# Antibody Fv variants against an HPr domain-containing protein

The target is an HPr domain-containing protein from Bacillota.

Target sequence: MIKIPVYLRDMYDAKHLVQAASGCRKDVELICGRYVVDAKSILGVFSLPTFNNVEIGAEEEDVKELREKLENLNLIRE

Starting Fv, with heavy (HC) and light (LC) chains each numbered sequentially: VH: QVQLVQSGAEVKKPGSSVKVSCKASGGTFGLYFLHWVRQAPGQGLEWMGIILLFDGDTYYNQRFKGRVTITADESTSTAYMELSSLRSEDTAVYYCARNSAYGGRFAILDVWGQGTLVTVSS VL: DIVMTQTPLSLSVTPGQPASISCRSSQSRYEKYGWQRFHWYLQKPGQSPQLLIYEAENRYSGVPDRFSGSGSGTDFTLKISRVEAEDVGVYYCMQIDDDGVTFGQGTKLEIK

The predicted pose of the binder on its target:
């Protein structure tokens, strides 16, 4: 699983990120420290304790397309 | 302090609809999610659905999809749950609930309304 | 669909004695992370439910330290080290999944 640092600045970033993740073939995770949730699930994403220092994890076959979507949405952090 | 105050008890006939209101005070209305949970007499808690107050999107328990409509009016800080085609088994106390903190854990229900009894009988 | 199975469904406990309530989730997809979506609620007689334990093991603000939660994967436990009269009510486990929120059937705790 390859991790990409992302912004979750507000609730709209969260929805756009879920939409981008939902296009992936494999499981996609949002990671915040020890917390891990399904990035394809809006209820899962909103269960995170904080939106700071979040990473999105995807399998290698999905990473190129996912990164392009995230770049177009200005969601890549760092 | 956030408070959720619900509308009063209702008595309804089978086949009709009910619309329960939930007025939020304290905090910024659009920064939270609002859940609806019901409890039939002597029974457990049953989640009905959620509205994302910031954009109005809704997600429903599939057991209720087609009969439940959740809405909100930001100008009055009030959410609504409407249940149609009522049956006697819909007799329950209906609760609204949400989290108290901004910025995460939106599915933790630590603020609850007082409940609204809806009785469905002939 | 998640099914949350609580055991026992009813407890009658002498004041000062311990109590233990188990909850099993049928959810397996995110089994290693199920603890972060798992919570306990208490509904005292005539009241709305109240949050007791969040994320399997964390006591909510104002909850006495005689309450503790534990568990991981699909199996979770709520313990009360010494039951008091104010602990009477129905205890519900709850888990959040991709499709919504599921409560257990409840465990009624009574004083013997």
């Amino acid at each position: 699983m390859i991790k990409i640092p992302v912004y979750l600045r507000d609730m709209y970033d969260a929805k756009h990120l879920v939409q981008a993740a939902s296009g992936c073939r494999k499981d996609v995770e949002l990671i915040c420290g020890r917390y891990v949730v399904d990035a394809k699930s809006i209820l899962g994403v909103f269960s995170l304790p904080t939106f700071n220092n979040v990473e999105i994890g995807a399998e290698e076959e999905d990473v190129k397309e996912l990164r392009e979507k995230l770049e177009n949405l200005n969601l890549i952090r760092e | 302090q956030v408070q959720l105050v619900q509308s009063g008890a209702e008595v309804k006939k089978p086949g009709s609809s009910v619309k329960v209101s939930c007025k939020a005070s304290g905090g910024t209305f659009g920064l939270y999610f609002l859940h609806w949970v019901r409890q039939a007499p002597g029974q457990g808690l049953e989640w009905m659905g959620i509205i994302l107050l910031f954009d109005g999107d809704t997600y429903y328990n599939q057991r209720f999809k087609g009969r439940v409509t959740i809405t909100a009016d930001e100008s009055t800080s009030t959410a609504y749950m409407e249940l149609s085609s009522l049956r006697s088994e819909d007799t329950a106390v209906y609760y609204c609930a949400r989290n108290s903190a901004y910025g995460g854990r939106f599915a933790i229900l630590d603020v609850w309304g007082q409940g609204t009894l809806v009785t469905v009988s002939s | 669909d998640i099914v949350m199975t609580q055991t026992p469904l009813s407890l009658s406990v002498t004041p000062g004695q311990p109590a233990s309530i188990s909850c099993r989730s049928s959810q397996s997809r995110y089994e290693k992370y199920g603890w972060q979506r798992f919570h306990w609620y208490l509904q005292k007689p005539g009241q709305s439910p109240q949050l007791l334990i969040y994320e399997a093991e964390n006591r909510y603000s104002g909850v006495p330290d005689r309450f503790s939660g534990s568990g991981s994967g699909t199996d979770f436990t709520l313990k009360i080290s010494r039951v008091e009269a104010e602990d009477v009510g129905v205890y519900y486990c709850m888990q959040i999944d991709d499709d919504g929120v599921t409560f257990g059937q409840g465990t009624k705790l009574e004083i013997k």

All structures and effects on binding are model predictions, and none has been measured.

## 1. HC R105L and LC W35F

HC Arg105 lies against target Pro49 and forms backbone hydrogen bonds with target Phe46 and Leu48, while LC Trp35 rests on target Arg34 and Tyr35. Together, the swaps leave predicted binding about the same, and the starting design remains the baseline. LC Phe35 keeps both partners, suggesting that a smaller ring suffices, but HC Leu105 makes no lasting contact.

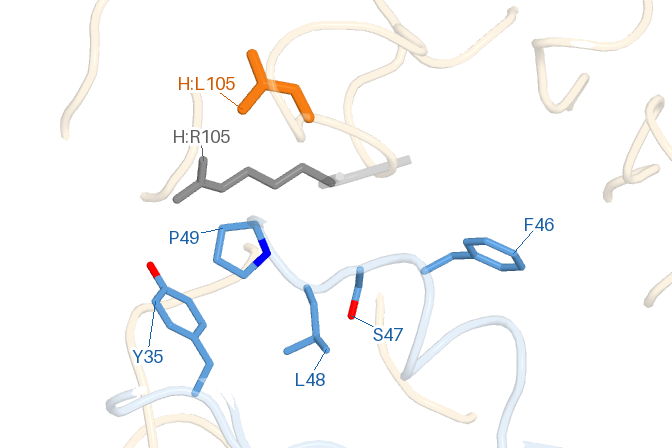
HC R105L, with the old side chain in gray, the new one in orange, and target Tyr35, Phe46, Leu48 and Pro49 in blue. Each close-up shows one of several predicted models, with close polar atoms joined by dashes; a bond that most other predictions lack is treated as absent in the text.

## 2. HC F106K

Lysine replaces HC Phe106, which meets target Phe46 through packing and a backbone hydrogen bond. The swap is predicted to weaken binding greatly. The mutant cannot be placed reliably on the target, plausibly because a charged side chain suits this hydrophobic surface poorly.

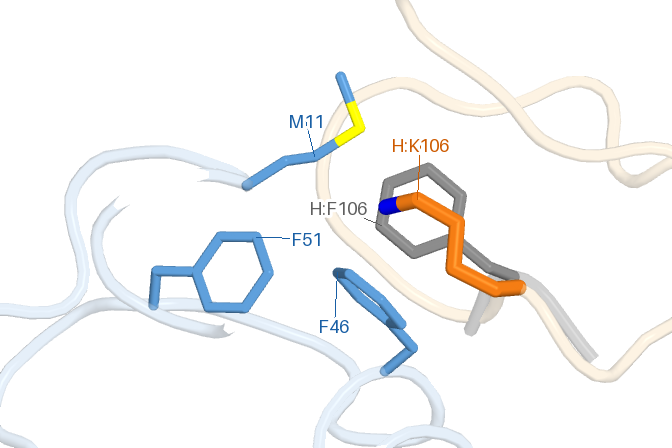
HC F106K with target Met11, Phe46 and Phe51.

## 3. HC Y102P

HC Tyr102, in CDR-H3, touches target Met11. The proline mutant comes out ahead in the prediction and becomes the baseline. Proline has no persistent target partner, so contacts do not explain the gain; it may restrict the loop to a useful shape.

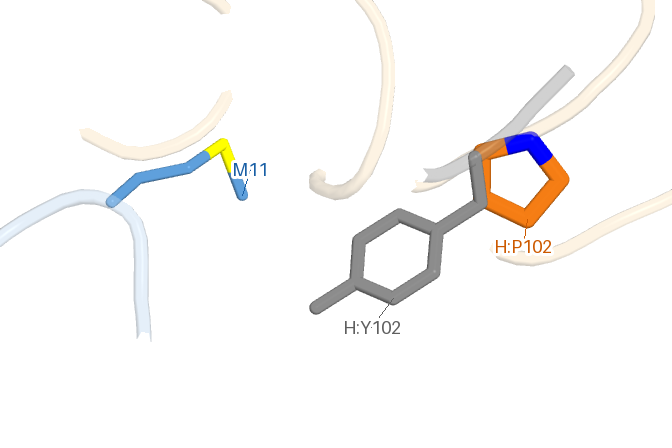
HC Y102P beside target Met11.

## 4. HC F106R and LC Q36N

These swaps replace HC Phe106, the partner of target Phe46, and LC Gln36, which contacts target Tyr35 and Val36 and hydrogen-bonds to the latter's backbone. The predicted effect is strongly negative. No dependable binding mode emerges. The likeness to HC F106K points to the charge at HC 106, although the LC swap may contribute.

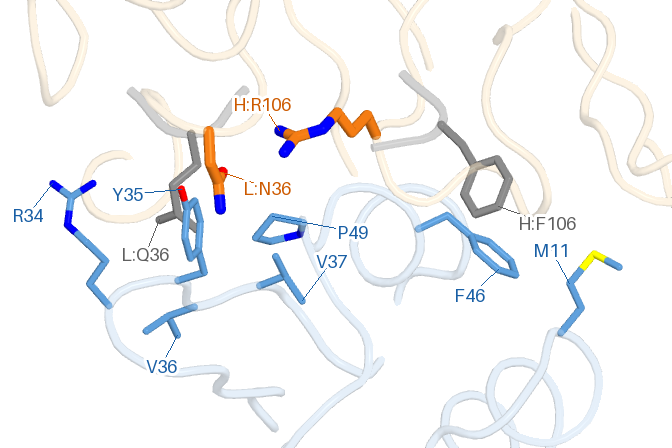
HC F106R and LC Q36N with target Met11, Tyr35, Val36 and Phe46.

## 5. HC D55E

HC Asp55, in CDR-H2, forms a salt bridge with target Lys15. Lengthening it by one methylene puts the mutant far behind in the prediction. Glutamate keeps the bridge and lies against the lysine, while HC Arg105 loses a hydrogen bond to target Tyr35. These modest changes hardly explain the loss, but charge alone appears insufficient here.

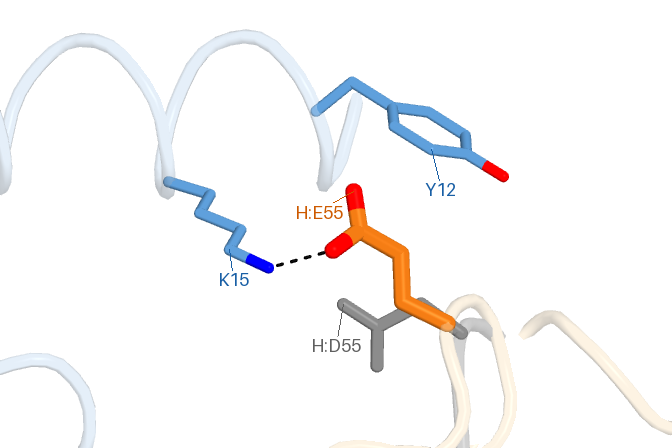
HC D55E near target Tyr12 and Lys15.

## 6. HC F54D and HC F106S

HC Phe54 contacts target Met11, Tyr12, Lys15 and Phe46, with a backbone hydrogen bond to Tyr12, and HC Phe106 also engages target Phe46. Replacing both rings is predicted to weaken binding sharply. HC Asp54 retains only target Met11, and HC Ser106 just grazes target Phe46 and Ser47. Lost hydrophobic burial is the likely cause, though the two swaps cannot be separated.

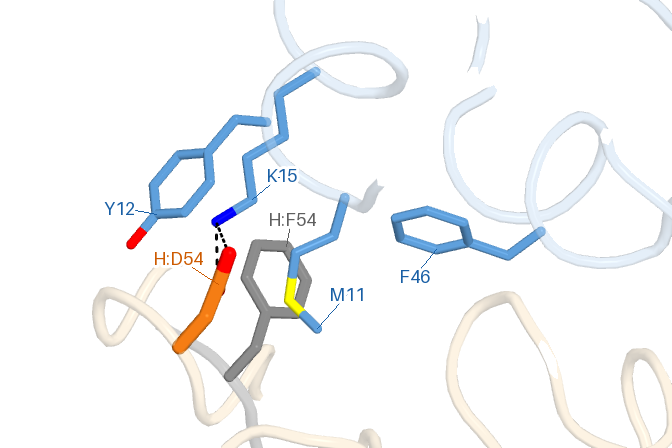
HC F54D with target Met11, Tyr12, Lys15 and Phe46.

## 7. LC Y30K

In the baseline, LC Tyr30 sits against target Glu29 and Asp38. Lysine makes little difference to the prediction and is not retained. It forms a salt bridge with target Asp38 as LC Arg29 loses its own, so one ion pair probably just replaces another.

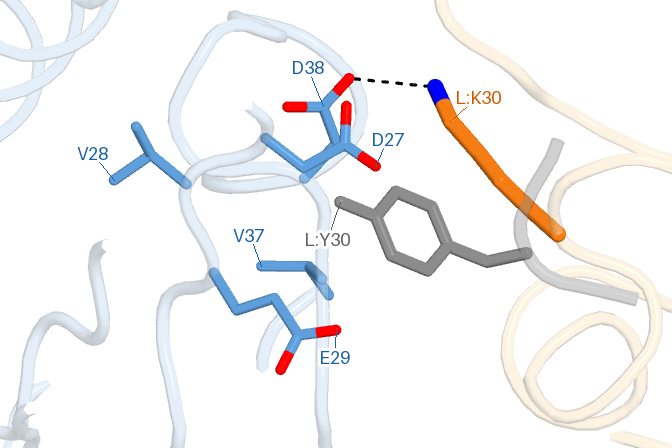
LC Y30K near target Asp27, Glu29 and Asp38.

## 8. HC L52V

HC Leu52, in CDR-H2, only brushes target Ile42. With valine here, the predicted effect is large and negative. HC Val52 contacts target Phe46, but HC Phe54 loses its hydrogen bond to target Tyr12 and its contact with target Lys15. Leucine may therefore serve mainly to position its own loop.

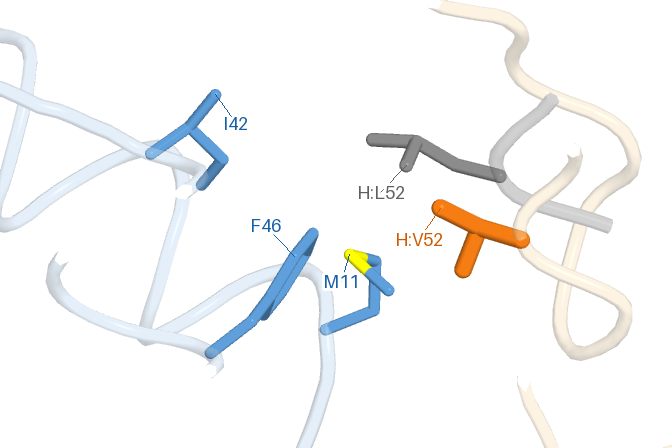
HC L52V with target Met11, Ile42 and Phe46.

## 9. HC L52Q

The same leucine, at the edge of target Ile42, now becomes glutamine. This mutant falls far behind the baseline in the prediction. Its placement on the target is uncertain, and a polar amide may be unable to supply leucine's hydrophobic support.

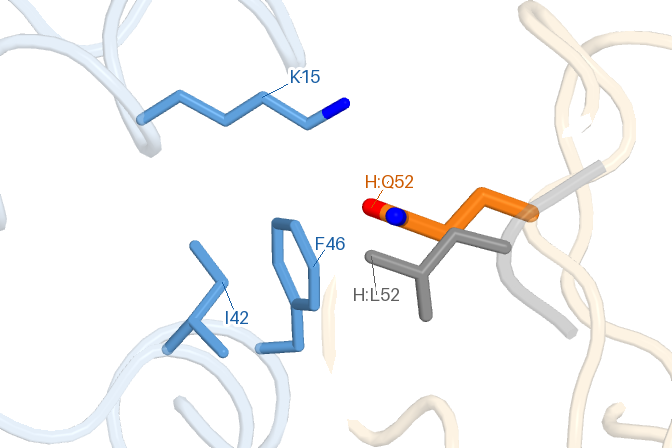
HC L52Q with target Lys15, Ile42 and Phe46.

## 10. HC R105G and LC W35N

In this baseline, HC Arg105 hydrogen-bonds to target Tyr35 and the Leu48 backbone and touches Pro49; LC Trp35 covers target Arg34 and Tyr35. The pair of swaps is predicted to weaken binding. HC Gly105 scarcely reaches target Pro49, LC Asn35 holds no contact, and HC Phe106 lets go of target Phe46. Glycine may loosen CDR-H3, although neither swap is tested alone.

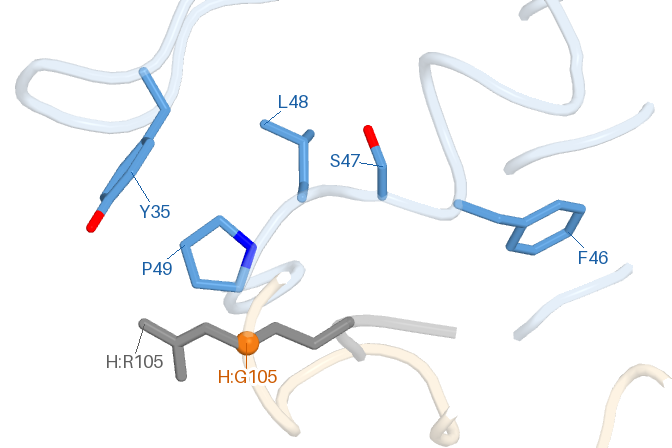
HC R105G with target Tyr35, Phe46, Leu48 and Pro49.

## 11. HC L34I and HC A107M

Neither HC Leu34, in CDR-H1, nor HC Ala107, in CDR-H3, has a stable target contact. The double mutant is predicted to strengthen binding greatly and becomes the baseline, with HC Y102P retained. HC Met107 reaches target Leu43 and Ser47, while HC Ile50 loses contact with that leucine. The long, nonpolar methionine plausibly fills space that alanine leaves empty. HC Ile34 stays off the target, but an indirect contribution cannot be excluded.

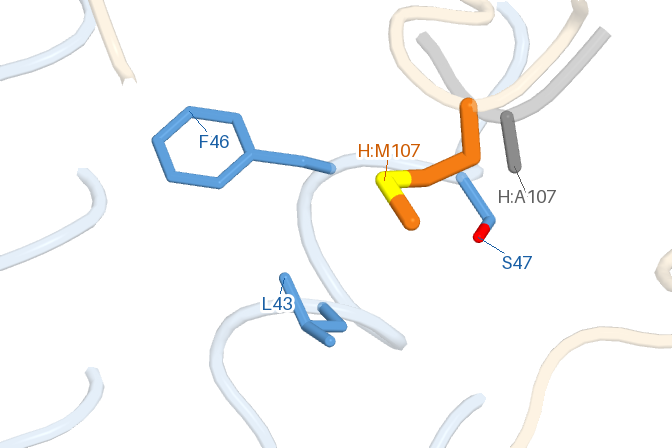
HC A107M with target Leu43, Phe46 and Ser47.

## 12. HC D55K

This swap reverses the charge of HC Asp55, a salt-bridge partner of target Lys15. Its predicted effect is strongly negative. The new lysine touches and hydrogen-bonds to target Tyr12, but the bridge disappears, and HC Phe54 loses its hydrogen bond along with contacts to target Lys15 and Phe46. Repulsion between the lysines may displace the loop.

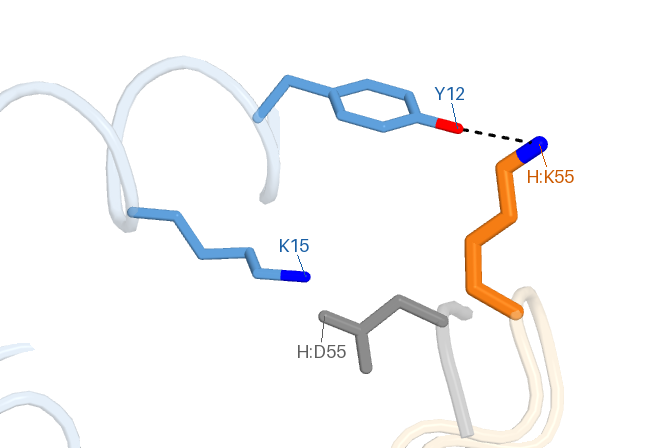
HC D55K near target Tyr12 and Lys15.

## 13. HC R105G and LC W35N

The swaps of mutant 10 recur on the new baseline, where HC Arg105 still engages target Tyr35, Leu48 and Pro49, and LC Trp35 target Arg34 and Tyr35. The mutant comes out about level in the prediction and is not kept. Neither new residue holds the target, but HC Phe106 keeps its contacts, LC Lys32 gains a salt bridge with target Glu29, and LC Tyr33 reaches target Val37 and Asp38. These gains, or anchoring by HC Met107, may explain the tolerance.

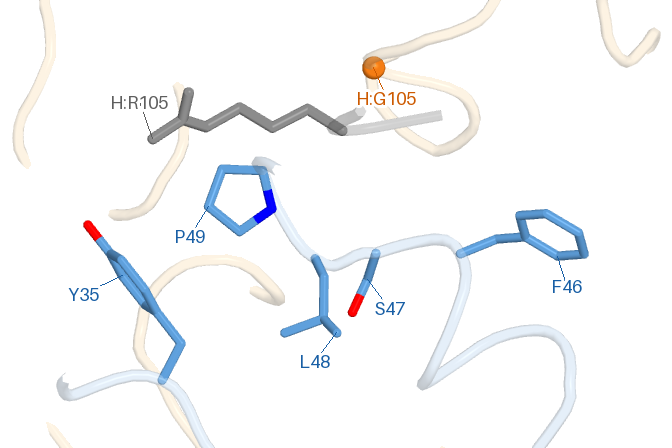
HC R105G beside target Tyr35, Phe46, Ser47, Leu48 and Pro49.

## 14. HC L52G

Glycine removes the side chain of HC Leu52, which now lightly touches target Phe46. The swap is predicted to weaken binding severely. Glycine makes no regular contact, and HC Phe54 loses its hydrogen bond to target Tyr12 and its packing against target Lys15 and Phe46. All three swaps here fit the idea that leucine's shape and hydrophobicity support CDR-H2.

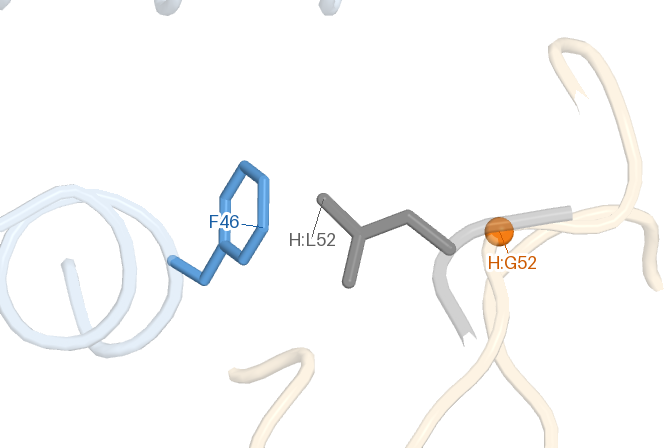
HC L52G beside target Phe46.

## 15. HC L31S and LC Q36P

HC Leu31 skims target Met11, while LC Gln36 contacts target Tyr35 and hydrogen-bonds to the Val36 backbone. Predicted binding is essentially unchanged, so the baseline stands. Serine remains marginal, and proline keeps the packing without the hydrogen bond. A new bond from LC Tyr33 to target Glu29 may compensate.

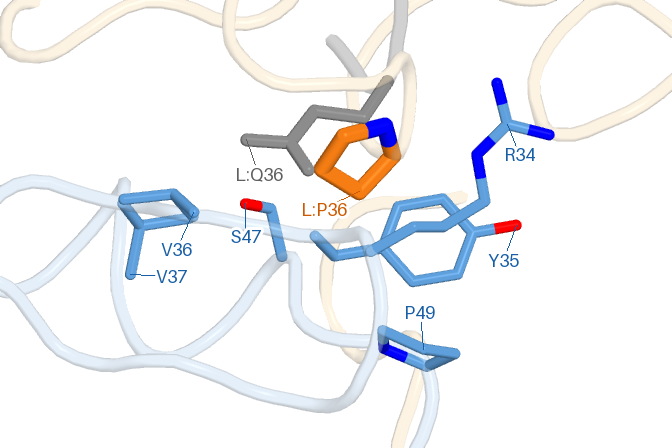
LC Q36P with target Arg34, Tyr35, Val36 and Val37.

## The final design and what the predictions favor

The best design is mutant 11, which carries HC L34I, Y102P and A107M and comes out far ahead of the start, with a confidently predicted interface.

Final sequence: VH: QVQLVQSGAEVKKPGSSVKVSCKASGGTFGLYFIHWVRQAPGQGLEWMGIILLFDGDTYYNQRFKGRVTITADESTSTAYMELSSLRSEDTAVYYCARNSAPGGRFMILDVWGQGTLVTVSS VL: DIVMTQTPLSLSVTPGQPASISCRSSQSRYEKYGWQRFHWYLQKPGQSPQLLIYEAENRYSGVPDRFSGSGSGTDFTLKISRVEAEDVGVYYCMQIDDDGVTFGQGTKLEIK

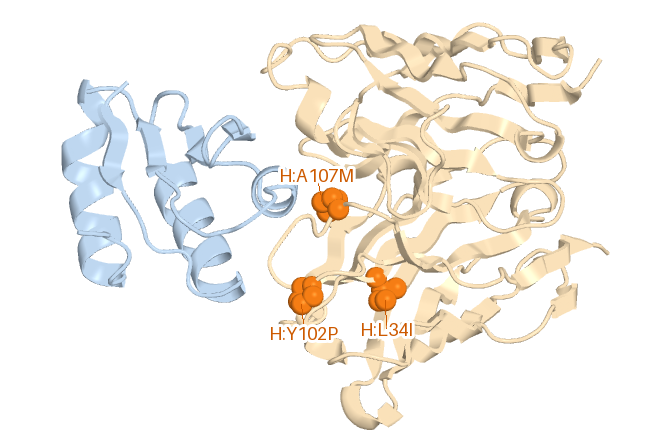
The final complex, with the target in pale blue, the binder in pale orange and side chains that differ from the start as orange spheres.

The predictions favor a hydrophobic core around target Met11 and Phe46, built from aromatic rings at HC 33, 54 and 106. Beside it, target Lys15 pairs with HC Asp55 and Asp57, and HC Leu52 appears to support their loop despite little direct contact. Proline is favored at HC 102, as is the combination of HC Ile34 with a methionine at HC 107 that reaches target Leu43 and Ser47.

The LC covers a more polar surface: its Arg29 pairs with target Asp27 and Asp38, its Glu57 pairs with target Arg34, and its Trp35, Gln36 and Glu55 surround target Tyr35. LC 30, 35 and 36 and HC 105 accept some swaps without gain, though that tolerance can depend on the rest of the design.

The predictions disfavor positive charge at HC 106, joint loss of the rings at HC 54 and 106, a longer or oppositely charged residue at HC 55, and a smaller or polar one at HC 52.